# Varying a nanobody against a THUMP domain

A surface that mixes exposed hydrophobic side chains, glycines and charged residues poses an awkward chemical problem. A binder has to cover the greasy patches and fit against bare backbone without burying a charge that lacks a partner. The target here, the THUMP domain of tRNA (guanine(6)-N2)-methyltransferase from Methanocaldococcus jannaschii, presented such a surface across a helix, neighbouring strands and loops.

Target sequence: KLIPKINYLSRTIERMNILLHREEIPNIALDDIYKRVYNIDWTEWIKENQSFAIRPLRAGEHNFTSIDIGRVAGEAVIKSYQRDKNIRLKVNLDEPDVIVRVEVIFDELIVGIDT

Starting nanobody: EVQLVESGGGVVQPGGSLRLSCAASGFTISSSDMYWYRQAAGIERELIASIDDAGYTSYVDSVKGRFTISRDNSENTMYLQMNSLRAEDTGLYYCAKSLGVFGFDPSGRFIGHIVWGQGTLVTVSS

Here is the predicted structure of the unmutated complex.
């Protein structure tokens, strides 16, 4: 994977992003965000003993806020992991092991993680 | 320390106007998504308007065309211009900023660090 190599080569970089999904969705709505995040295989990216948190970002005119993105994305990750592992993932807002970034820039949905 | 202080509330007749202010300190308002919420008696706080860091705005249907959110970056202050006020607009108005990280606690409750102001009361009565 690219993460360990990039971290090793860049001694001063504190973090990096891995892109998991990028899609242009005309008239993007919260349900669209939920569906795409739910369908990502989170078991590949978050270990059972790890905690996570959502860092949403929104730019442009929408009928929802970044808070709403955080809510639907967080629910989607939790439900997806329960579907696949029958385990409720841990959440830690202060020191999460994995930060899930969910960005909605105009009509574009971008989902990634920080390590 | 991040702080938000609302002002500008008061008593106004139906059809009247008010301008609410939200003075921000501890961060730059132009680099944040900012929100206005209101809370009527016996009801949970509801989002009514938002403005993002690029200046794009959003409104719930009940206030569209009557309320305008804006900001003055030189004064680090957000505003809510409220026109054509109705009795149902009565409530405590809060400005808010998220600290950008969200999740769910073990009991399944949605959690996130949101900074709220103290609220400013708007009363619309004849």
């Amino acid at each position: 994977k690219l993460i360990p190599k990039i971290n090793y080569l860049s001694r001063t970089i504190e973090r990096m992003n891995i892109l998991l999904h990028r899609e242009e969705i005309p008239n993007i709505a919260l349900d669209d965000i939920y569906k795409r995040v739910y369908n990502i295989d989170w078991t590949e990216w978050i270990k059972e003993n790890q905690s996570f948190a959502i860092r949403p970002l929104r730019a442009g005119e929408h009928n929802f806020t970044s808070i709403d993105i955080g809510r639907v994305a967080g629910e989607a990750v939790i439900k997806s992991y329960q579907r696949d592992k029958n385990i409720r993932l841990k959440v830690n807002l202060d020191e999460p092991d994995v930060i899930v970034r969910v960005e909605v820039i105009f009509d574009e949905l971008i989902v990634g993680i920080d390590t | 320390e991040v702080q938000l202080v609302e002002s500008g509330g008061g008593v106004v007749q139906p059809g009247g106007s008010l301008r609410l202010s939200c003075a921000a300190s501890g961060f730059t308002i132009s680099s944040s998504d900012m929100y206005w919420y209101r809370q009527a008696a016996g009801i949970e706080r509801e989002l009514i308007a938002s403005i993002d860091d690029a200046g794009y705005t959003s409104y719930v249907d009940s206030v569209k065309g009557r309320f305008t959110i804006s900001r003055d970056n030189s004064e680090n202050t957000m505003y809510l211009q409220m026109n054509s006020l109705r009795a149902e607009d009565t409530g405590l108005y809060y400005c808010a900023k998220s600290l950008g990280v969200f999740g769910f606690d073990p009991s399944g409750r949605f959690i996130g660090h949101i900074v709220w102001g103290q609220g400013t009361l708007v009363t619309v009565s004849s």

Numbering runs sequentially along each chain and follows no antibody scheme. All structures and effects on binding were computed with a model, and none was measured. A script chose the mutations, and each design was ranked against the parent sequence, meaning the best one up to that point.

At the start, the binder's CDR3 lay across the target helix from I67 to I78 and reached target I54, P56 and L93. CDR1 met target T65 to I67, and CDR2 met the loop around target G60.

## Y56N

With Y56N in CDR2, the modelled interface deteriorated, and the parent sequence was kept. The tyrosine had rested on target G60, whereas the asparagine variant could not be placed reliably. A broad ring probably covers the exposed backbone of a glycine better than a short amide does.

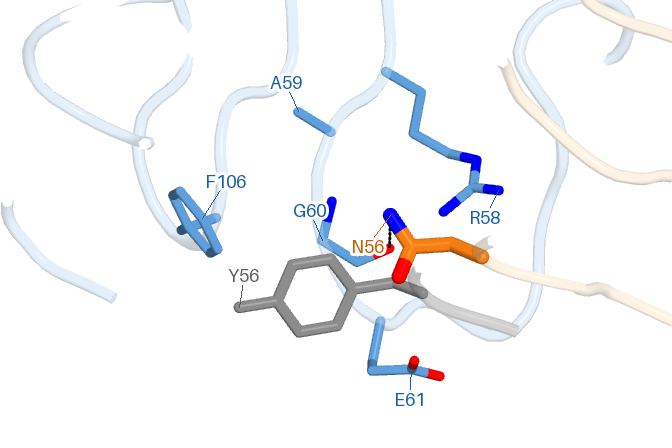
Y56N near target R58 to E61 and F106, with the old side chain in gray, the new one in orange and target residues in blue. Dashes in these pictures mark polar contacts in a single prediction; the discussion ignores those that don't recur across predictions.

## V101L

The CDR3 mutation V101L improved the modelled interface and was carried forward. Valine had reached only target L93, while leucine also met target A53 and R55. Its extra carbon apparently let it span the gap between loop and strand while staying hydrophobic.

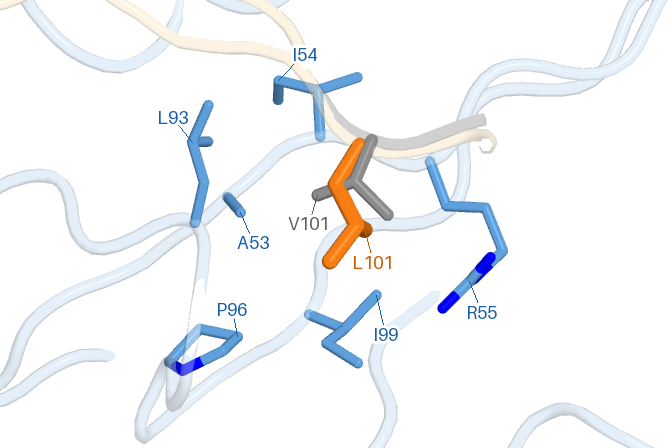
V101L among target A53, R55, L93 and P96.

## G108E

G108E in CDR3 left the modelled interface essentially unchanged and was not adopted. Glycine had grazed target R88. Glutamate lay against that arginine and formed a salt bridge, and binder Y37 gained contact with target I67. An exposed ion pair may only just repay the cost of displacing water.

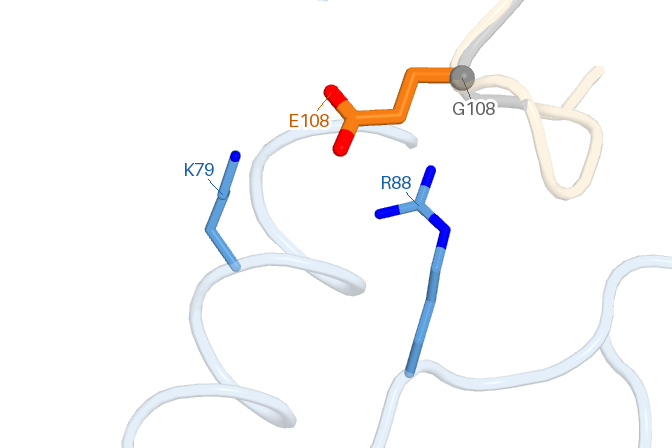
G108E with target K79 and R88.

## D33E

The modelled interface improved with D33E in CDR1, which entered the parent sequence. Aspartate had only skimmed target S66. Glutamate settled against it, hydrogen-bonded to its side chain and backbone, and made a salt bridge with target R58. Since the charge stayed the same, the likely benefit was the reach of one more methylene.

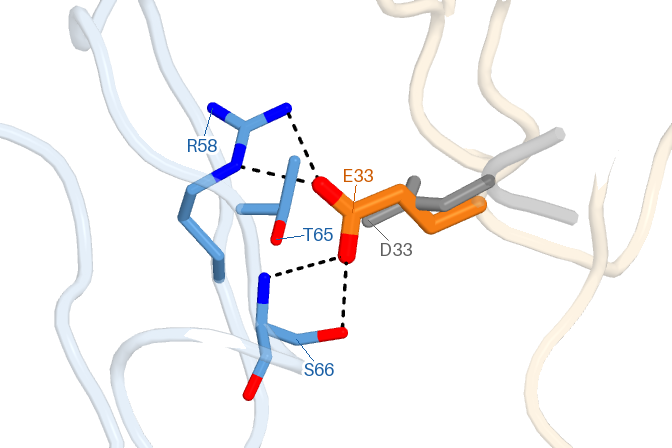
D33E beside target R58, T65 and S66.

## P106E + I111Y

When P106E + I111Y were made together in CDR3, the modelled interface deteriorated, and neither was kept. Proline had lightly touched target R88, but glutamate found no lasting partner. Tyrosine contacted target L93, as isoleucine had. Either the loss of proline's rigidity or the bulk of the ring could have been responsible.

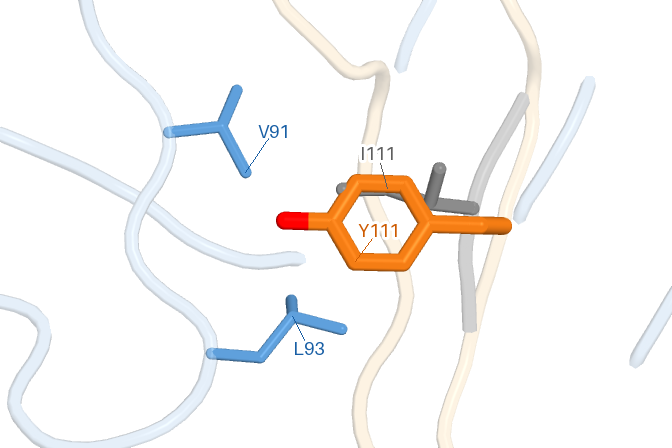
I111Y near target V91 and L93.

## G112I

G112I in CDR3 caused the modelled interface to deteriorate, so the parent sequence stood. Glycine's faint contact with target L93 disappeared, and isoleucine made no stable contact of its own. Binder E33 also lost its hydrogen bond to the backbone of target S66, suggesting a small shift that spread beyond the loop.

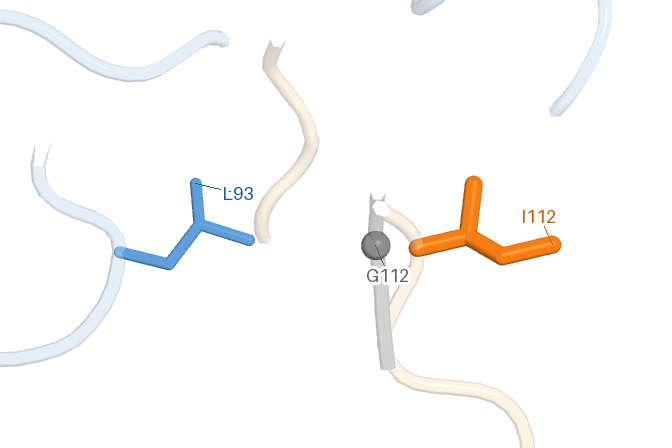
G112I with target L93.

## I114V

After the CDR3 mutation I114V, the modelled interface deteriorated, and isoleucine was retained. It had leaned on target I67, which valine no longer touched consistently. The missing carbon probably left the side chain just short of this hydrophobic spot on the helix.

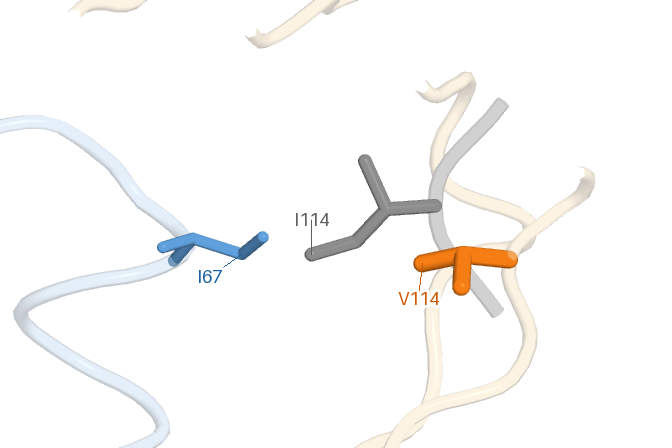
I114V with target I67.

## G103L

The modelled interface deteriorated sharply with G103L in CDR3, and the design was dropped. Glycine had sat just within reach of target V91 and L93, but the leucine variant had no dependable binding geometry. Despite those hydrophobic neighbours, there may have been no room for a side chain, or the loop may have needed glycine's backbone freedom.

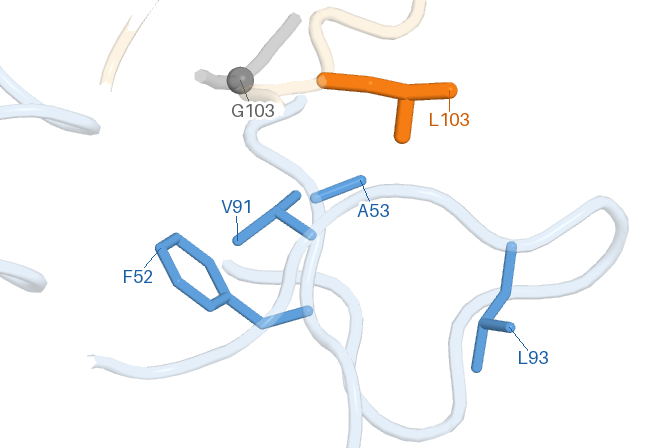
G103L near target F52, A53, V91 and L93.

## I111F

I111F in CDR3 made the modelled interface deteriorate severely, leaving the parent sequence in place. Isoleucine had rested against target L93; with phenylalanine, the binder's placement became uncertain. A poor fit for aromatic rings here would also agree with the earlier tyrosine design, although that one carried a second mutation.

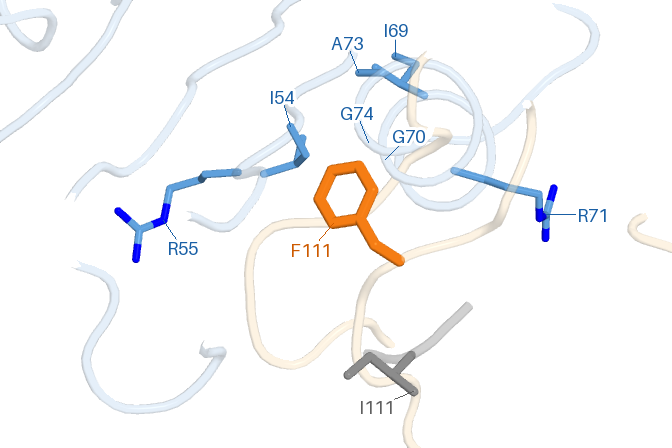
I111F laid onto the parent's pose, with target I54, R55, G70, R71 and G74.

## F102L

With F102L in CDR3, the modelled interface deteriorated greatly, and phenylalanine stayed. Leucine preserved the backbone hydrogen bond to target I54 and the packing against target P56, I67 and G70, while binder L101 gained target P96. These contacts did not explain the result. Possibly the flat ring filled the space between strand and helix more completely.

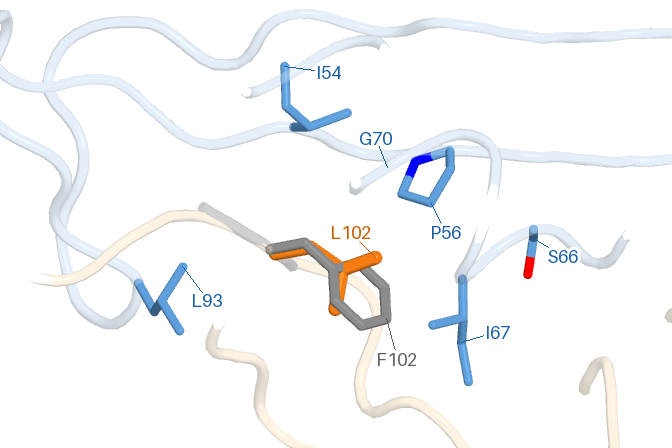
F102L among target I54, P56, I67 and G70.

## E33R + Y35G

The CDR1 pair E33R + Y35G made the modelled interface deteriorate steeply and was discarded. Glutamate had bonded to target R58 and S66, while tyrosine had covered target T65 and I67 and hydrogen-bonded to target S66. The variant could not be positioned with confidence. Charge repulsion from target R58 and loss of the ring were both plausible causes.

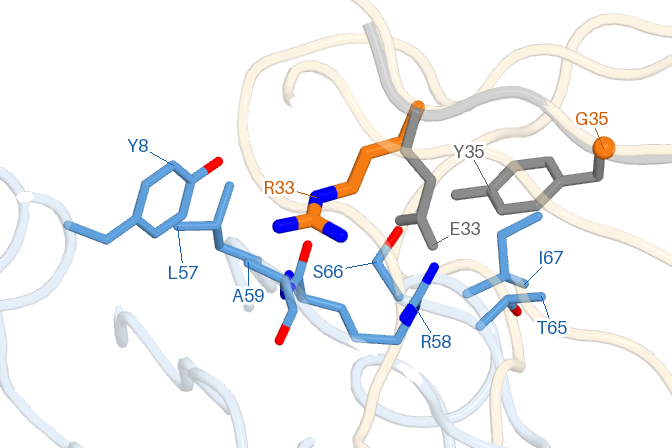
E33R + Y35G laid onto the parent's pose, with target R58, T65, S66 and I67.

## G112Y

G112Y in CDR3 improved the modelled interface, and this design became the parent sequence. Like glycine, tyrosine only brushed target L93. The gains appeared elsewhere, as binder D52 met target R58 and binder L101 met target P96. Given the result with isoleucine, added bulk alone was an unlikely cause; the ring may have subtly changed how the binder sat.

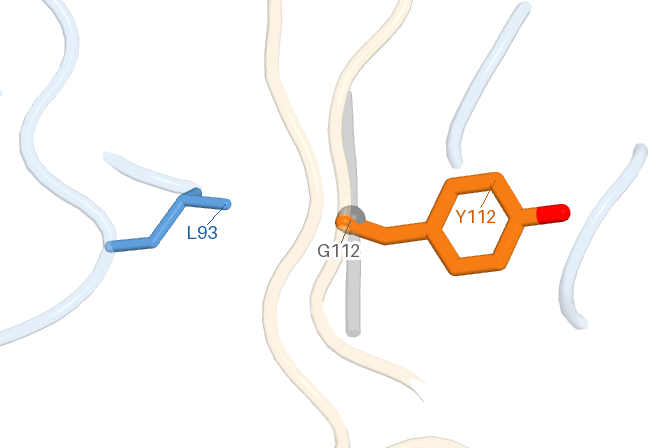
G112Y with target L93.

## D53I + F104I

The modelled interface improved greatly with D53I + F104I, and both were carried forward. In CDR2, aspartate had touched and hydrogen-bonded to target Y8, whereas isoleucine lay against target L57 and A59, natural partners for a nonpolar side chain. In CDR3, the smaller residue at 104 kept target G74 and E75 but gave up target R71 and I78. The new hydrophobic patch offered a plausible explanation, but neither mutation was tested alone.

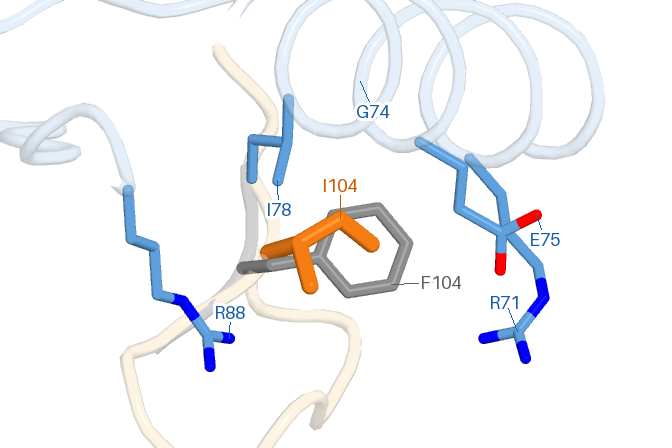
F104I with target R71, G74, E75, I78 and R88.

## G100D + I104N

Under G100D + I104N, both in CDR3, the modelled interface deteriorated sharply, and the parent sequence was retained. Aspartate, like glycine, made only glancing contact with target I54, R55 and P56. Asparagine exchanged target G74 and E75 for target I78. Binder H113 lost target L93, while binder S98 gained target I67. Either polar group may have been partly buried without a hydrogen-bonding partner.

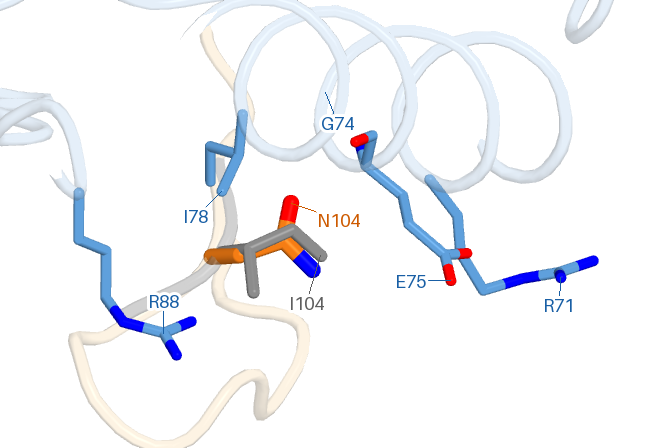
I104N with target R71, G74, E75, I78 and R88.

## D105Y + F110L

Combining D105Y + F110L in CDR3 made the modelled interface deteriorate severely, and neither was adopted. Position 105 lost its backbone hydrogen bond to target R88 and found no replacement. Leucine at 110 kept target R71 and added target E75, but left target I67 and G70.

Elsewhere, binder F102 lost its backbone bond to target I54, and binder L101 lost target R55 and P96. New contacts from binder A54, S98 and Y112, to target A59, I67 and R71 respectively, did not compensate. One or both mutations probably displaced the loop.

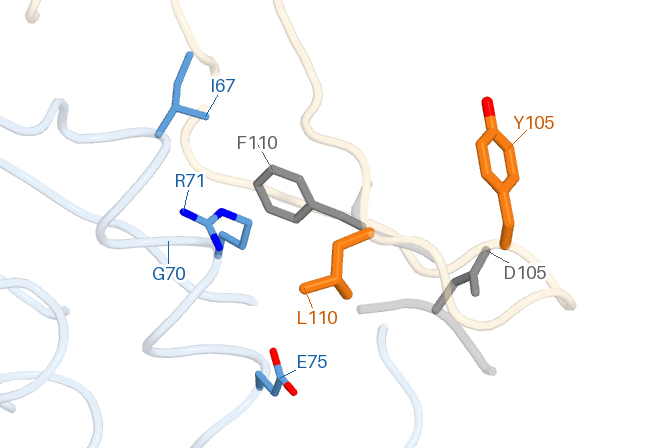
D105Y + F110L with target I67, G70, R71 and E75.

## D33E + D53I + V101L + F104I + G112Y

The best design overall carried these five mutations. Its modelled interface was greatly improved over the start and was predicted with confidence.

Final sequence: EVQLVESGGGVVQPGGSLRLSCAASGFTISSSEMYWYRQAAGIERELIASIDIAGYTSYVDSVKGRFTISRDNSENTMYLQMNSLRAEDTGLYYCAKSLGLFGIDPSGRFIYHIVWGQGTLVTVSS

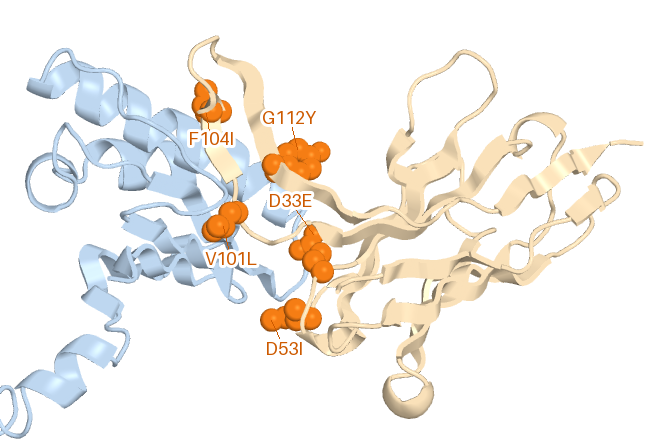
The whole final complex, with the target in pale blue, the binder in pale orange and side chains that differ from the start as orange spheres.

## What this target wants from a binder

The predictions favored a closely fitted hydrophobic CDR3. Binder F102 and F110 laid rings over target I67 and G70, and the backbone of binder F102 paired with target I54. Leucine suited position 101 and isoleucine suited 111, both against target L93. Isoleucine was also preferred at 114, glycine at 103, and tyrosine at 112, where it reached target I67 in the final model. Isoleucines at 53 and 104 were favored as a pair.

Beside that core, the predictions favored a polar network. Binder E33 had the length to link target R58 and S66, binder D52 also formed a salt bridge with target R58, and binder Y35 hydrogen-bonded to target S66. Nearby, the ring of binder Y56 covered the loop at target G60.

The modelling argued against shrinking binder residues 56, 102 or 114, and against leucine at 103, an aromatic ring at 111 or isoleucine at 112. Evidence against reversing the charge at 33, removing the rings at 35 and 110, making 100 and 104 polar, or replacing D105 and P106 came only from paired mutations and was therefore less certain.